User: The target is a heavy-metal-associated domain-containing protein from the Terrabacteria group: MPNVGERIELEITGMTCASCAARIEKRLNRIDGVSASVNYATERAAVAYPPEVSPAQLIATIEAIGYAGGLAHQVA

The starting nanobody is: QVQLQESGGGLVEAGGSLRLSCLGSGLSSSFDVYGWFRQAPGKEREFVASIDWEEDEINYADSVKGRFTISRDNAKNTVYLQMSSLKPEDTAVYYCAGISDGSPIVWGQGTQVTVSS

Predicted starting complex, target first:
């Protein structure tokens, strides 16, 4: 069963306070079709995005506002 | 449609300086955040510097702190990257990037910087 939208989890480095999470979440959510939730405690972002947006663009957005981002790796 | 156009790349000796420019043009020429990224052969694109007008903040990658300065000339709608104390490892294609409402990050076409030893 195909998923219409894409979802990923990003790992974010450099969040030193809760306001950092809000800043990242706000900037990602301003991209049309993107829905992001950033969790300060886990240092992760859950991001749903439309076909015209790529994970690389989301990561570059995070970097441009002063943080480091990458695809989250699931570890057992 | 907004376009970003880089210029100022070239060949420079190690220890030298170079200033890159990024001109915003098109129907909307204003971004909230401007950035510079670079990509060396065989490597992933990496962040270099950014200037965030909304948060009044400037950021640099650790590898360029103290050597590179990002700035803006409001009169010319141009963002600059002043590079000094250049090293061979700074050799890359440098890309200007812009962030505005509604659209994903916008890239320029890139300008080549080559630092010879």
């Amino acid at each position: 069963m195909p998923n219409v939208g894409e979802r990923i989890e990003l790992e974010i480095t450099g969040m030193t306070c809760a306001s950092c999470a809000a800043r990242i979440e706000k900037r990602l959510n301003r991209i049309d079709g993107v829905s992001a939730s950033v969790n300060y405690a886990t240092e992760r972002a859950a991001v749903a995005y439309p076909p015209e947006v790529s994970p690389a663009q989301l990561i570059a957005t995070i970097e441009a506002i002063g943080y480091a981002g990458g695809l989250a790796h699931q570890v057992a | 449609q907004v376009q970003l156009q880089e210029s100022g790349g070239g060949l420079v000796e190690a220890g030298g300086s170079l200033r890159l420019s990024c001109l915003g043009s098109g129907l909307s020429s204003s971004f909230d955040v401007y950035g510079w990224f670079r990509q060396a052969p065989g490597k992933e694109r990496e962040f270099v510097a950014s200037i965030d007008w909304e948060e009044d903040e400037i950021n640099y990658a650790d590898s360029v702190k103290g050597r590179f300065t990002i700035s803006r000339d409001n009169a010319k709608n141009t963002v600059y990257l002043q590079m000094s104390s250049l090293k061979p490892e700074d050799t890359a294609v440098y890309y200007c990037a812009g962030i505005s409402d509604g659209s994903p990050i916008v890239w320029g076409q890139g300008t080549q910087v080559t630092v010879s030893s």

Where do they meet?

Advisor: Mostly along the target's helices. The binder's Asp32 (CDR1), Asp52, Glu54 and Glu57 (CDR2) and Asp101 (CDR3) pair with a basic patch of target Arg23, Lys26, Arg27 and Arg30. Framework aromatics cover target Ala60, Glu63 and Ala64. Numbering is sequential along each chain, not an antibody scheme. All structures and binding changes here are computed, not measured.

User: Should Glu54Val with Pro104Phe be considered a downgrade from the start?

Advisor: Yes, a large predicted downgrade. Binder Glu54 forms salt bridges with target Lys26, Arg27 and Arg30, while Pro104 rests against target Ile31 and Gln57. The variant cannot be placed reliably, and either lost charge or added bulk could be responsible. The starting design remains the current lead.

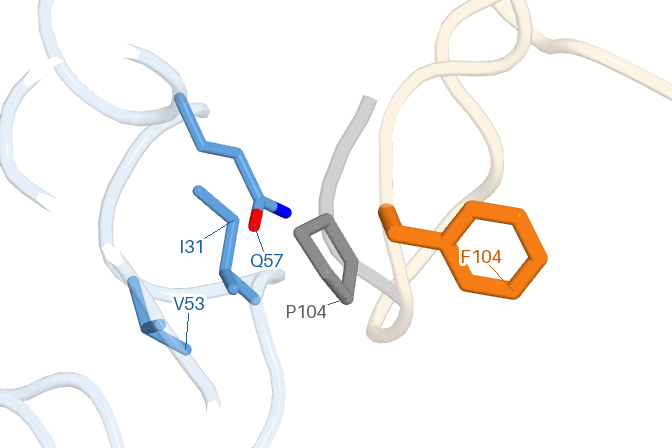
Pro104Phe is shown with target Ile31, Val53 and Gln57, with the old side chain gray, the new one orange and target residues blue. Here and below, any dashes link polar atoms that lie close in one sampled model; a bond that most other predictions lack is treated as absent in the text.

User: Can Glu55Ile with Asp101Arg out-bind the current lead?

Advisor: No, it is predicted to fall far short. The mutations remove an acid lying against target Arg23 and reverse the charge paired with target Arg30. No dependable pose emerges, plausibly because the binder complements the basic patch less well.

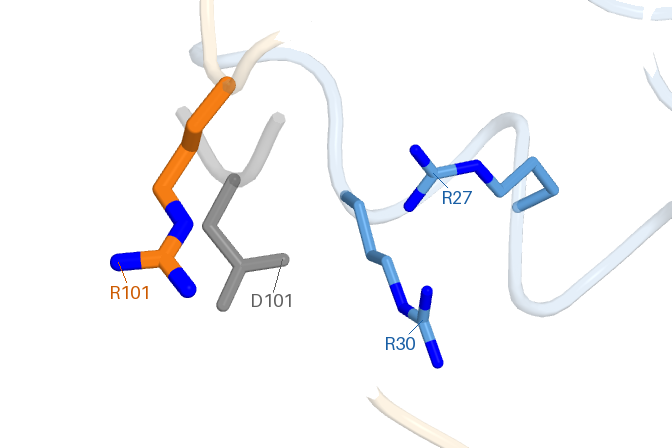
Asp101Arg is shown with target Arg27 and Arg30.

User: Does the nanobody bind better with Asp32His?

Advisor: No, predicted binding is about the same. Histidine still touches target Arg27 and Arg30 but gives up aspartate's salt bridges to them. Binder Asp52 gains a bridge to Arg27, which may compensate.

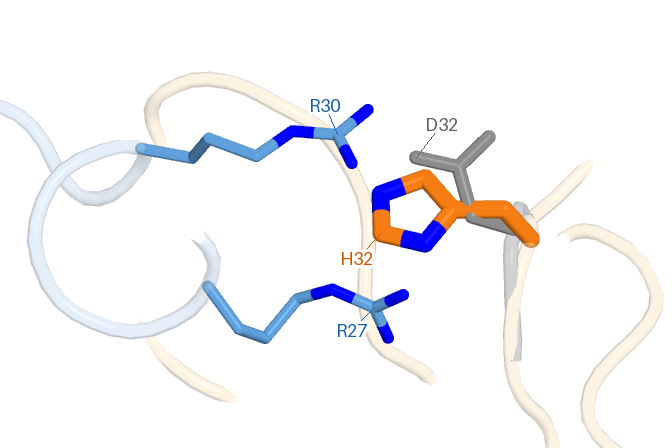
Asp32His is shown with target Arg27 and Arg30.

User: Is combining Asp32His, Ile99Leu and Asp101Arg a downgrade?

Advisor: Yes, a severe one in the predictions. Two acidic partners of target Arg30 disappear, and the CDR3 side chain against target Arg27 and Thr61 changes shape. With no trustworthy pose, the new contacts are unknown.

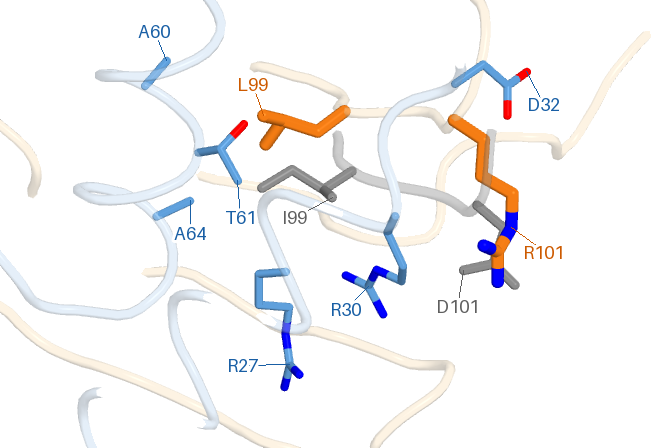
Asp101Arg and Ile99Leu are shown with target Arg27, Arg30, Thr61 and Ala64.

User: Can Ser50Val with Glu57Tyr beat the current lead?

Advisor: No, it is expected to bind far worse. Binder Ser50 hydrogen-bonds to the backbone of target Ala64, and Glu57 pairs with target Arg23. Valine lacks the hydroxyl and tyrosine the charge, so either might explain why no convincing complex emerges.

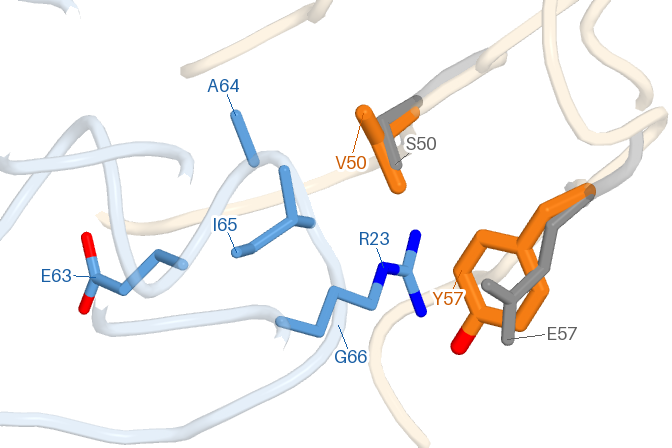
Glu57Tyr and Ser50Val are laid onto the earlier pose beside target Arg23 and Ala64.

User: Does binding improve with Asp52Val and Ile105Leu?

Advisor: No, it is modelled as about the same. Val52 trades a salt bridge to target Arg23 for nonpolar contact with target Ile65, while binder Glu55 picks up bridges to Arg23 and Arg27, perhaps covering the loss. In CDR3, Leu105 stays against target Ala60 and makes a backbone hydrogen bond to target Gln57, which binder Pro104 stops touching.

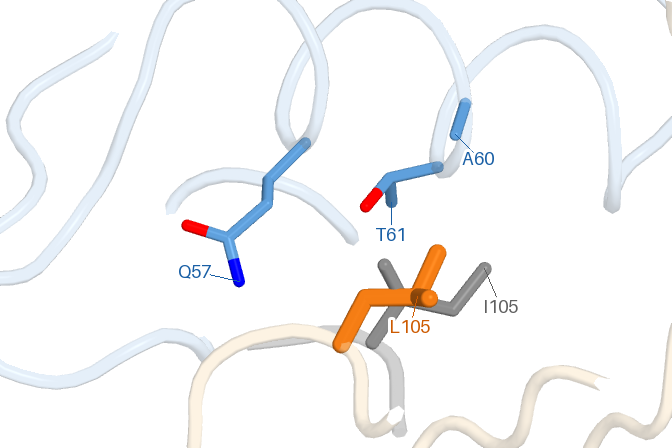
Ile105Leu is shown with target Gln57, Ala60 and Thr61.

User: Is Asp101Arg alone a downgrade?

Advisor: Yes, a large predicted one. A positive side chain replaces the acid paired with target Arg30, and the binder finds no reliable placement. Charge repulsion is a reasonable inference, at least in this sequence background.

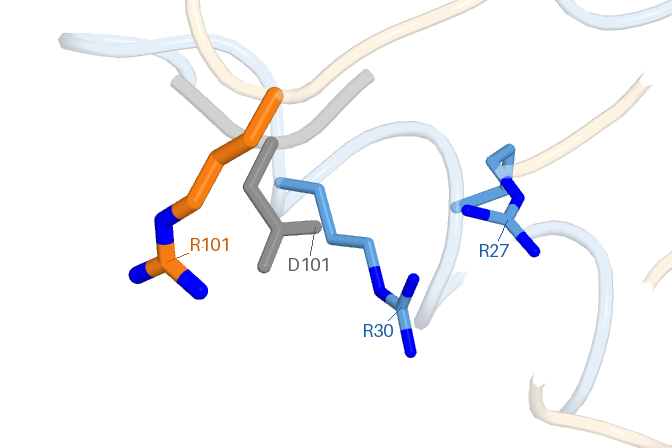
Asp101Arg is shown beside target Arg27 and Arg30.

User: Can Glu54Leu with Ile105Leu out-bind the current lead?

Advisor: No, its predicted binding falls short. Leu54 makes no lasting contact where glutamate bridges target Lys26, Arg27 and Arg30. Leu105 still meets target Ala60, while binder Pro104 loses target Gln57. Since Ile105Leu also appears in a design that ties, the missing acid is the likelier cause.

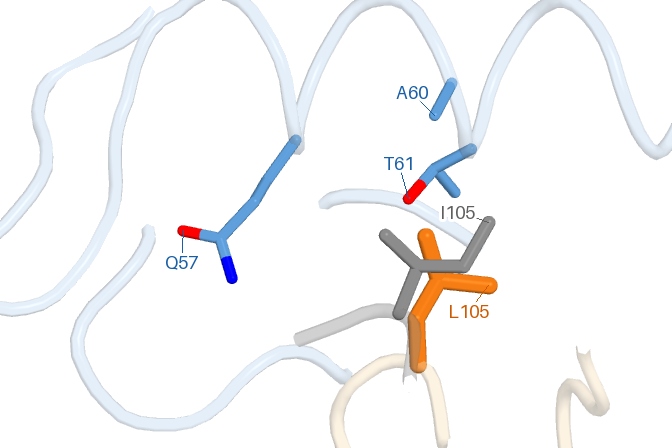
Ile105Leu is shown beside target Gln57, Ala60 and Thr61.

User: Does the nanobody bind better with Glu55Gln and Ser103Lys?

Advisor: No, it is predicted to bind worse. Neutral Gln55 loses contact with target Arg23, and Lys103 in CDR3 only grazes target Ile31, as serine does. Binder Pro104 also leaves target Gln57. Lost packing or a more positive charge could contribute.

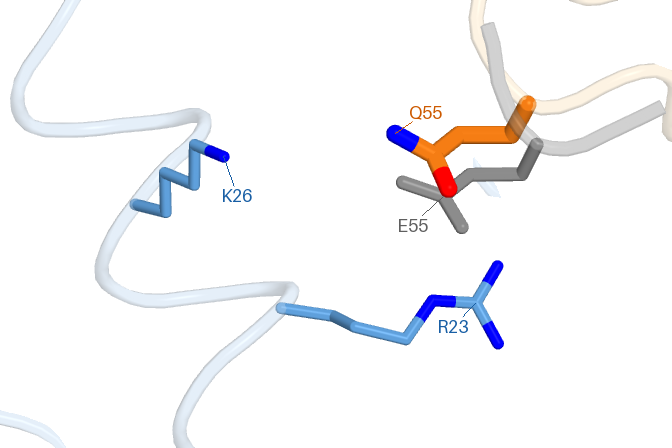
Glu55Gln is shown with target Arg23 and Lys26.

User: Should Glu57Lys, Ile99Leu and Asp101Arg together count as a downgrade?

Advisor: No, a predicted upgrade, and this design becomes the current lead. Leu99 keeps isoleucine's contacts with target Arg27 and Thr61 and also reaches Ala64. Arg101 lies against target Arg30 and Lys57 near target Arg23, so like charges replace salt bridges at both sites.

Better packing may offset that, but the contacts do not really explain the gain. Ile99Leu and Asp101Arg fare badly alongside Asp32His, so the credit belongs to this whole combination.

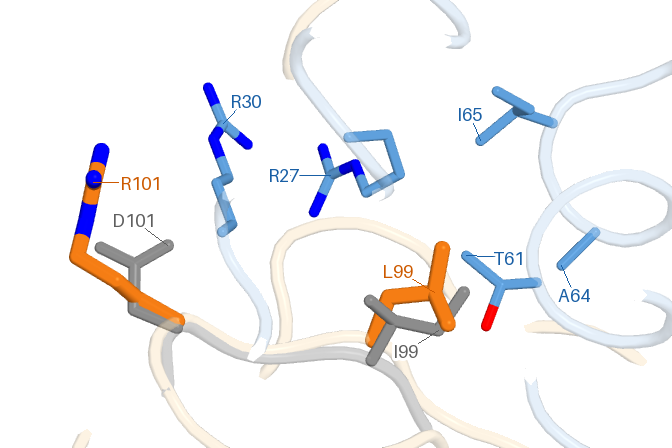
Ile99Leu and Asp101Arg are shown with target Arg27, Arg30, Thr61 and Ala64.

User: Can adding Gly102Tyr beat this new lead?

Advisor: No, it falls short in the predictions. Binder Gly102 makes backbone-to-backbone hydrogen bonds with the target's Arg30 and Asp32, whereas tyrosine only skims that stretch. Glycine's flexibility probably permits the close approach. Binder Arg45 also loses its bridge to target Glu63, and Pro104 its contact with target Gln57.

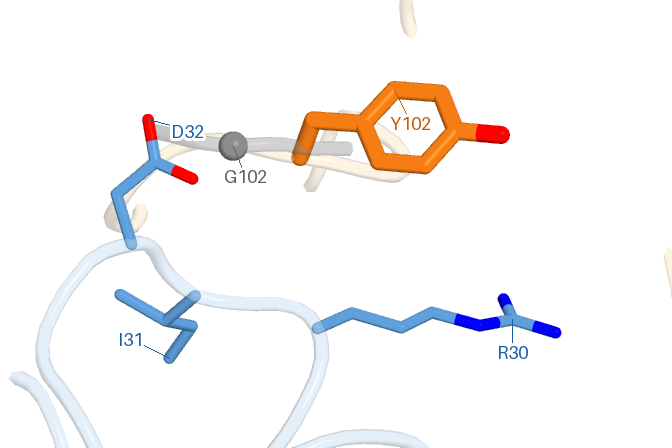
Gly102Tyr is shown with target Arg30, Ile31 and Asp32.

User: Does binding improve with Ser50Ile and Leu99Pro?

Advisor: No, it is computed to be far worse, with no credible pose. Both original residues touch target Ala64. Isoleucine removes serine's hydroxyl, while proline removes leucine's reach and constrains the CDR3 backbone. Either could disrupt the fit.

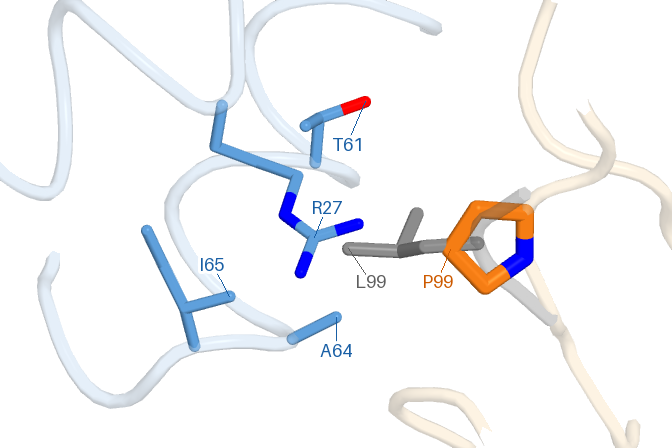
Leu99Pro is laid onto the earlier pose beside target Arg27, Thr61, Ala64 and Ile65.

User: Is Ser100Ile a downgrade from the current lead?

Advisor: No, a predicted upgrade, and it is carried forward. Serine only brushes target Arg27, and isoleucine has no persistent contact, so the effect seems indirect, perhaps through CDR3's shape. Binder Asp52 switches its bridge from target Arg23 to Arg27, Glu55 pairs with Arg23, and Lys57 no longer crowds that arginine. Binder Arg45 loses its bridge to target Glu63.

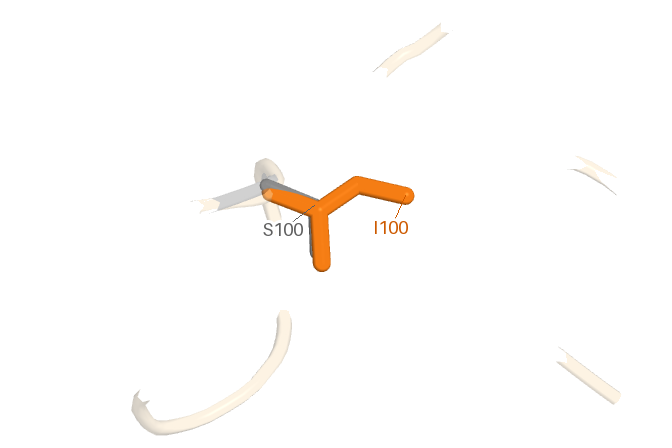
Ser100Ile is shown with no target residue close enough to draw.

User: Can Asp32His, made on this background, out-bind the current lead?

Advisor: No, it is predicted to fall far short. The bridges to target Arg27 and Arg30 vanish, histidine finds no stable partner, and the binder sits differently. The same mutation is neutral in the starting design, so this acid may matter more once Asp101 is gone.

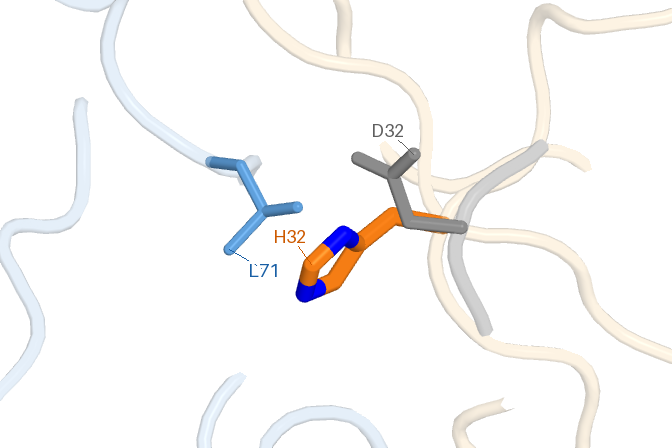
Asp32His is shown near target Leu71, with the old binder laid onto the new pose.

User: Does the nanobody bind better with Ser50Thr?

Advisor: No, predicted binding is far worse. Threonine retains both the packing against target Ala64 and the hydrogen bond to its backbone, so the contacts leave the drop unexplained. There may be little room for an extra methyl group.

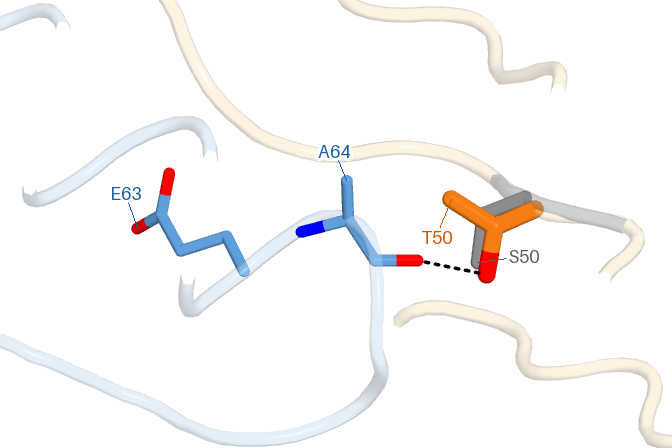
Ser50Thr is shown with target Glu63 and Ala64.

User: Is the design with Asp32Leu, Ser50Arg and Leu99Ile a downgrade?

Advisor: Yes, a steep predicted downgrade, without a reliable pose. It removes the acid facing target Arg27 and Arg30, puts a long charged side chain where serine meets target Ala64, and reverts the leucine that also reaches Ala64. Their effects cannot be separated.

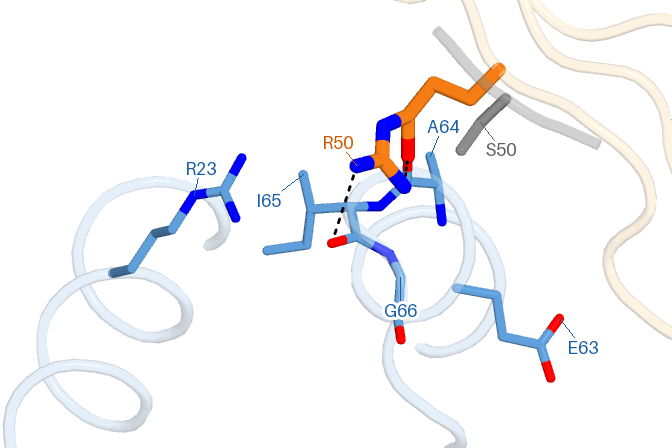
Ser50Arg is shown with target Arg23 and Glu63 through Gly66.

User: Can Ser28Asp, Asp32Glu and Glu55Ile together beat the current lead?

Advisor: No, they tie in predicted binding and are not kept. Asp28 in CDR1, like serine, has no regular target contact. Glu32 preserves the bridges to target Arg27 and Arg30, suggesting either acid can serve. Ile55 touches target Arg23 but cannot bridge to it, and binder Lys57 comes near that arginine again. Binder Asp52 and Glu54 lose bridges to target Arg27 and Lys26, respectively.

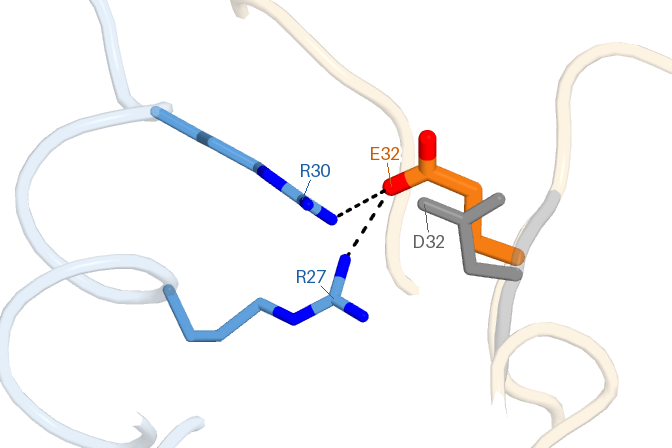
Asp32Glu is shown with target Arg27 and Arg30.

User: Does binding improve with Leu99His?

Advisor: No, it is predicted to be far worse. Leucine fits against target Arg27, Thr61 and Ala64. A rigid, polar ring probably suits that packing poorly, and the variant has no dependable placement.

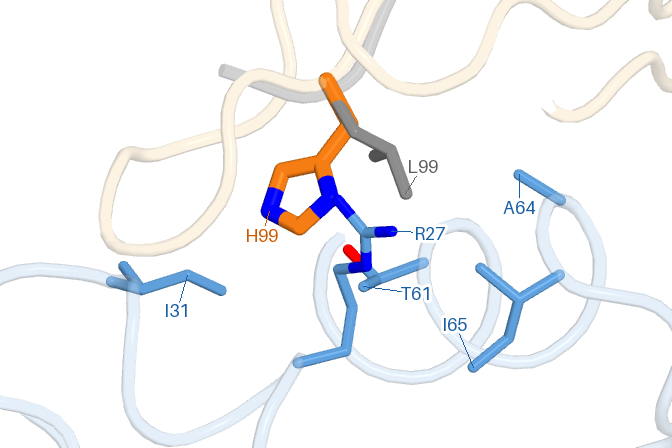
Leu99His is laid onto the earlier pose beside target Arg27, Thr61 and Ala64.

User: Should Tyr34Met with Trp53Phe be considered a downgrade from the current lead?

Advisor: No, a predicted upgrade, and both mutations are kept. Neither position 34 in CDR1 nor 53 in CDR2 consistently touches the target, before or after. However, binder Glu54 gains packing against target Arg27, and Glu55 gains a bridge to it. The smaller side chains may let CDR2 settle, though neither mutation is tested alone.

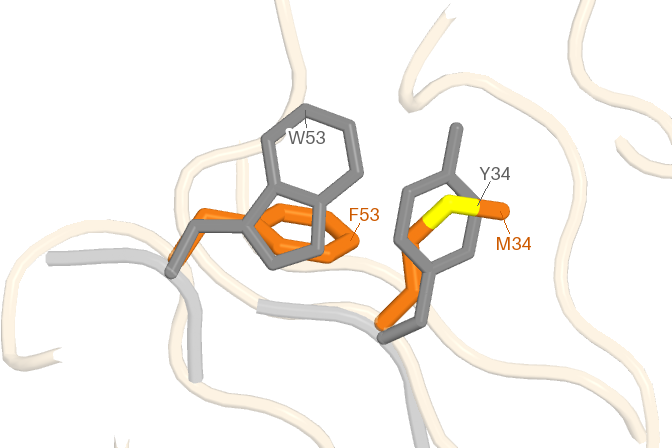
Tyr34Met and Trp53Phe are shown with no target residue close enough to draw.

User: Which design is best overall?

Advisor: The one carrying Tyr34Met, Trp53Phe, Glu57Lys, Ile99Leu, Ser100Ile and Asp101Arg. It is predicted to bind far better than the start, with a confidently modelled interface. Its sequence is: QVQLQESGGGLVEAGGSLRLSCLGSGLSSSFDVMGWFRQAPGKEREFVASIDFEEDKINYADSVKGRFTISRDNAKNTVYLQMSSLKPEDTAVYYCAGLIRGSPIVWGQGTQVTVSS

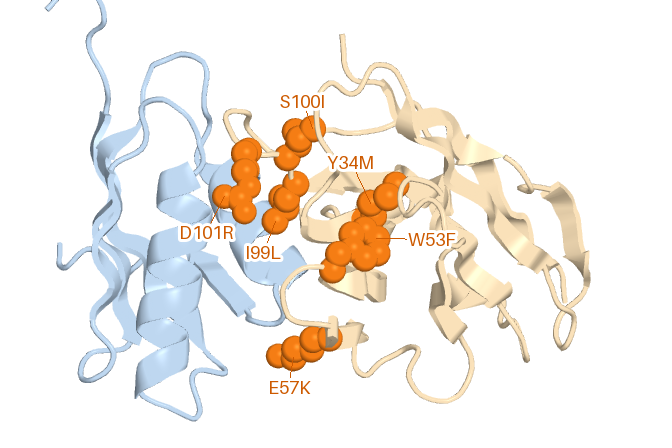
The final complex shows the target in pale blue, the binder in pale orange and side chains differing from the start as orange spheres.

User: What does this target want from a binder?

Advisor: The predictions favor acids facing its basic patch, especially at binder positions 32 and 54, with more latitude at 52 and 55. Around target Ala60 and Ala64, they favor nonpolar packing from binder Val33, Phe37, Phe47, Leu99, Ile105 and Trp107. The binder's small Ser50 and Gly102 hydrogen-bond to the target backbone, and its Pro104 covers target Ile31 and Gln57.

The predictions disfavor larger residues at 50, tyrosine at 102, and histidine or probably proline at 99. Positive charges near the basic patch are risky, succeeding here only in one combination. Positions 34, 53 and 100 suggest that neighbors of the contact residues can also improve predicted binding.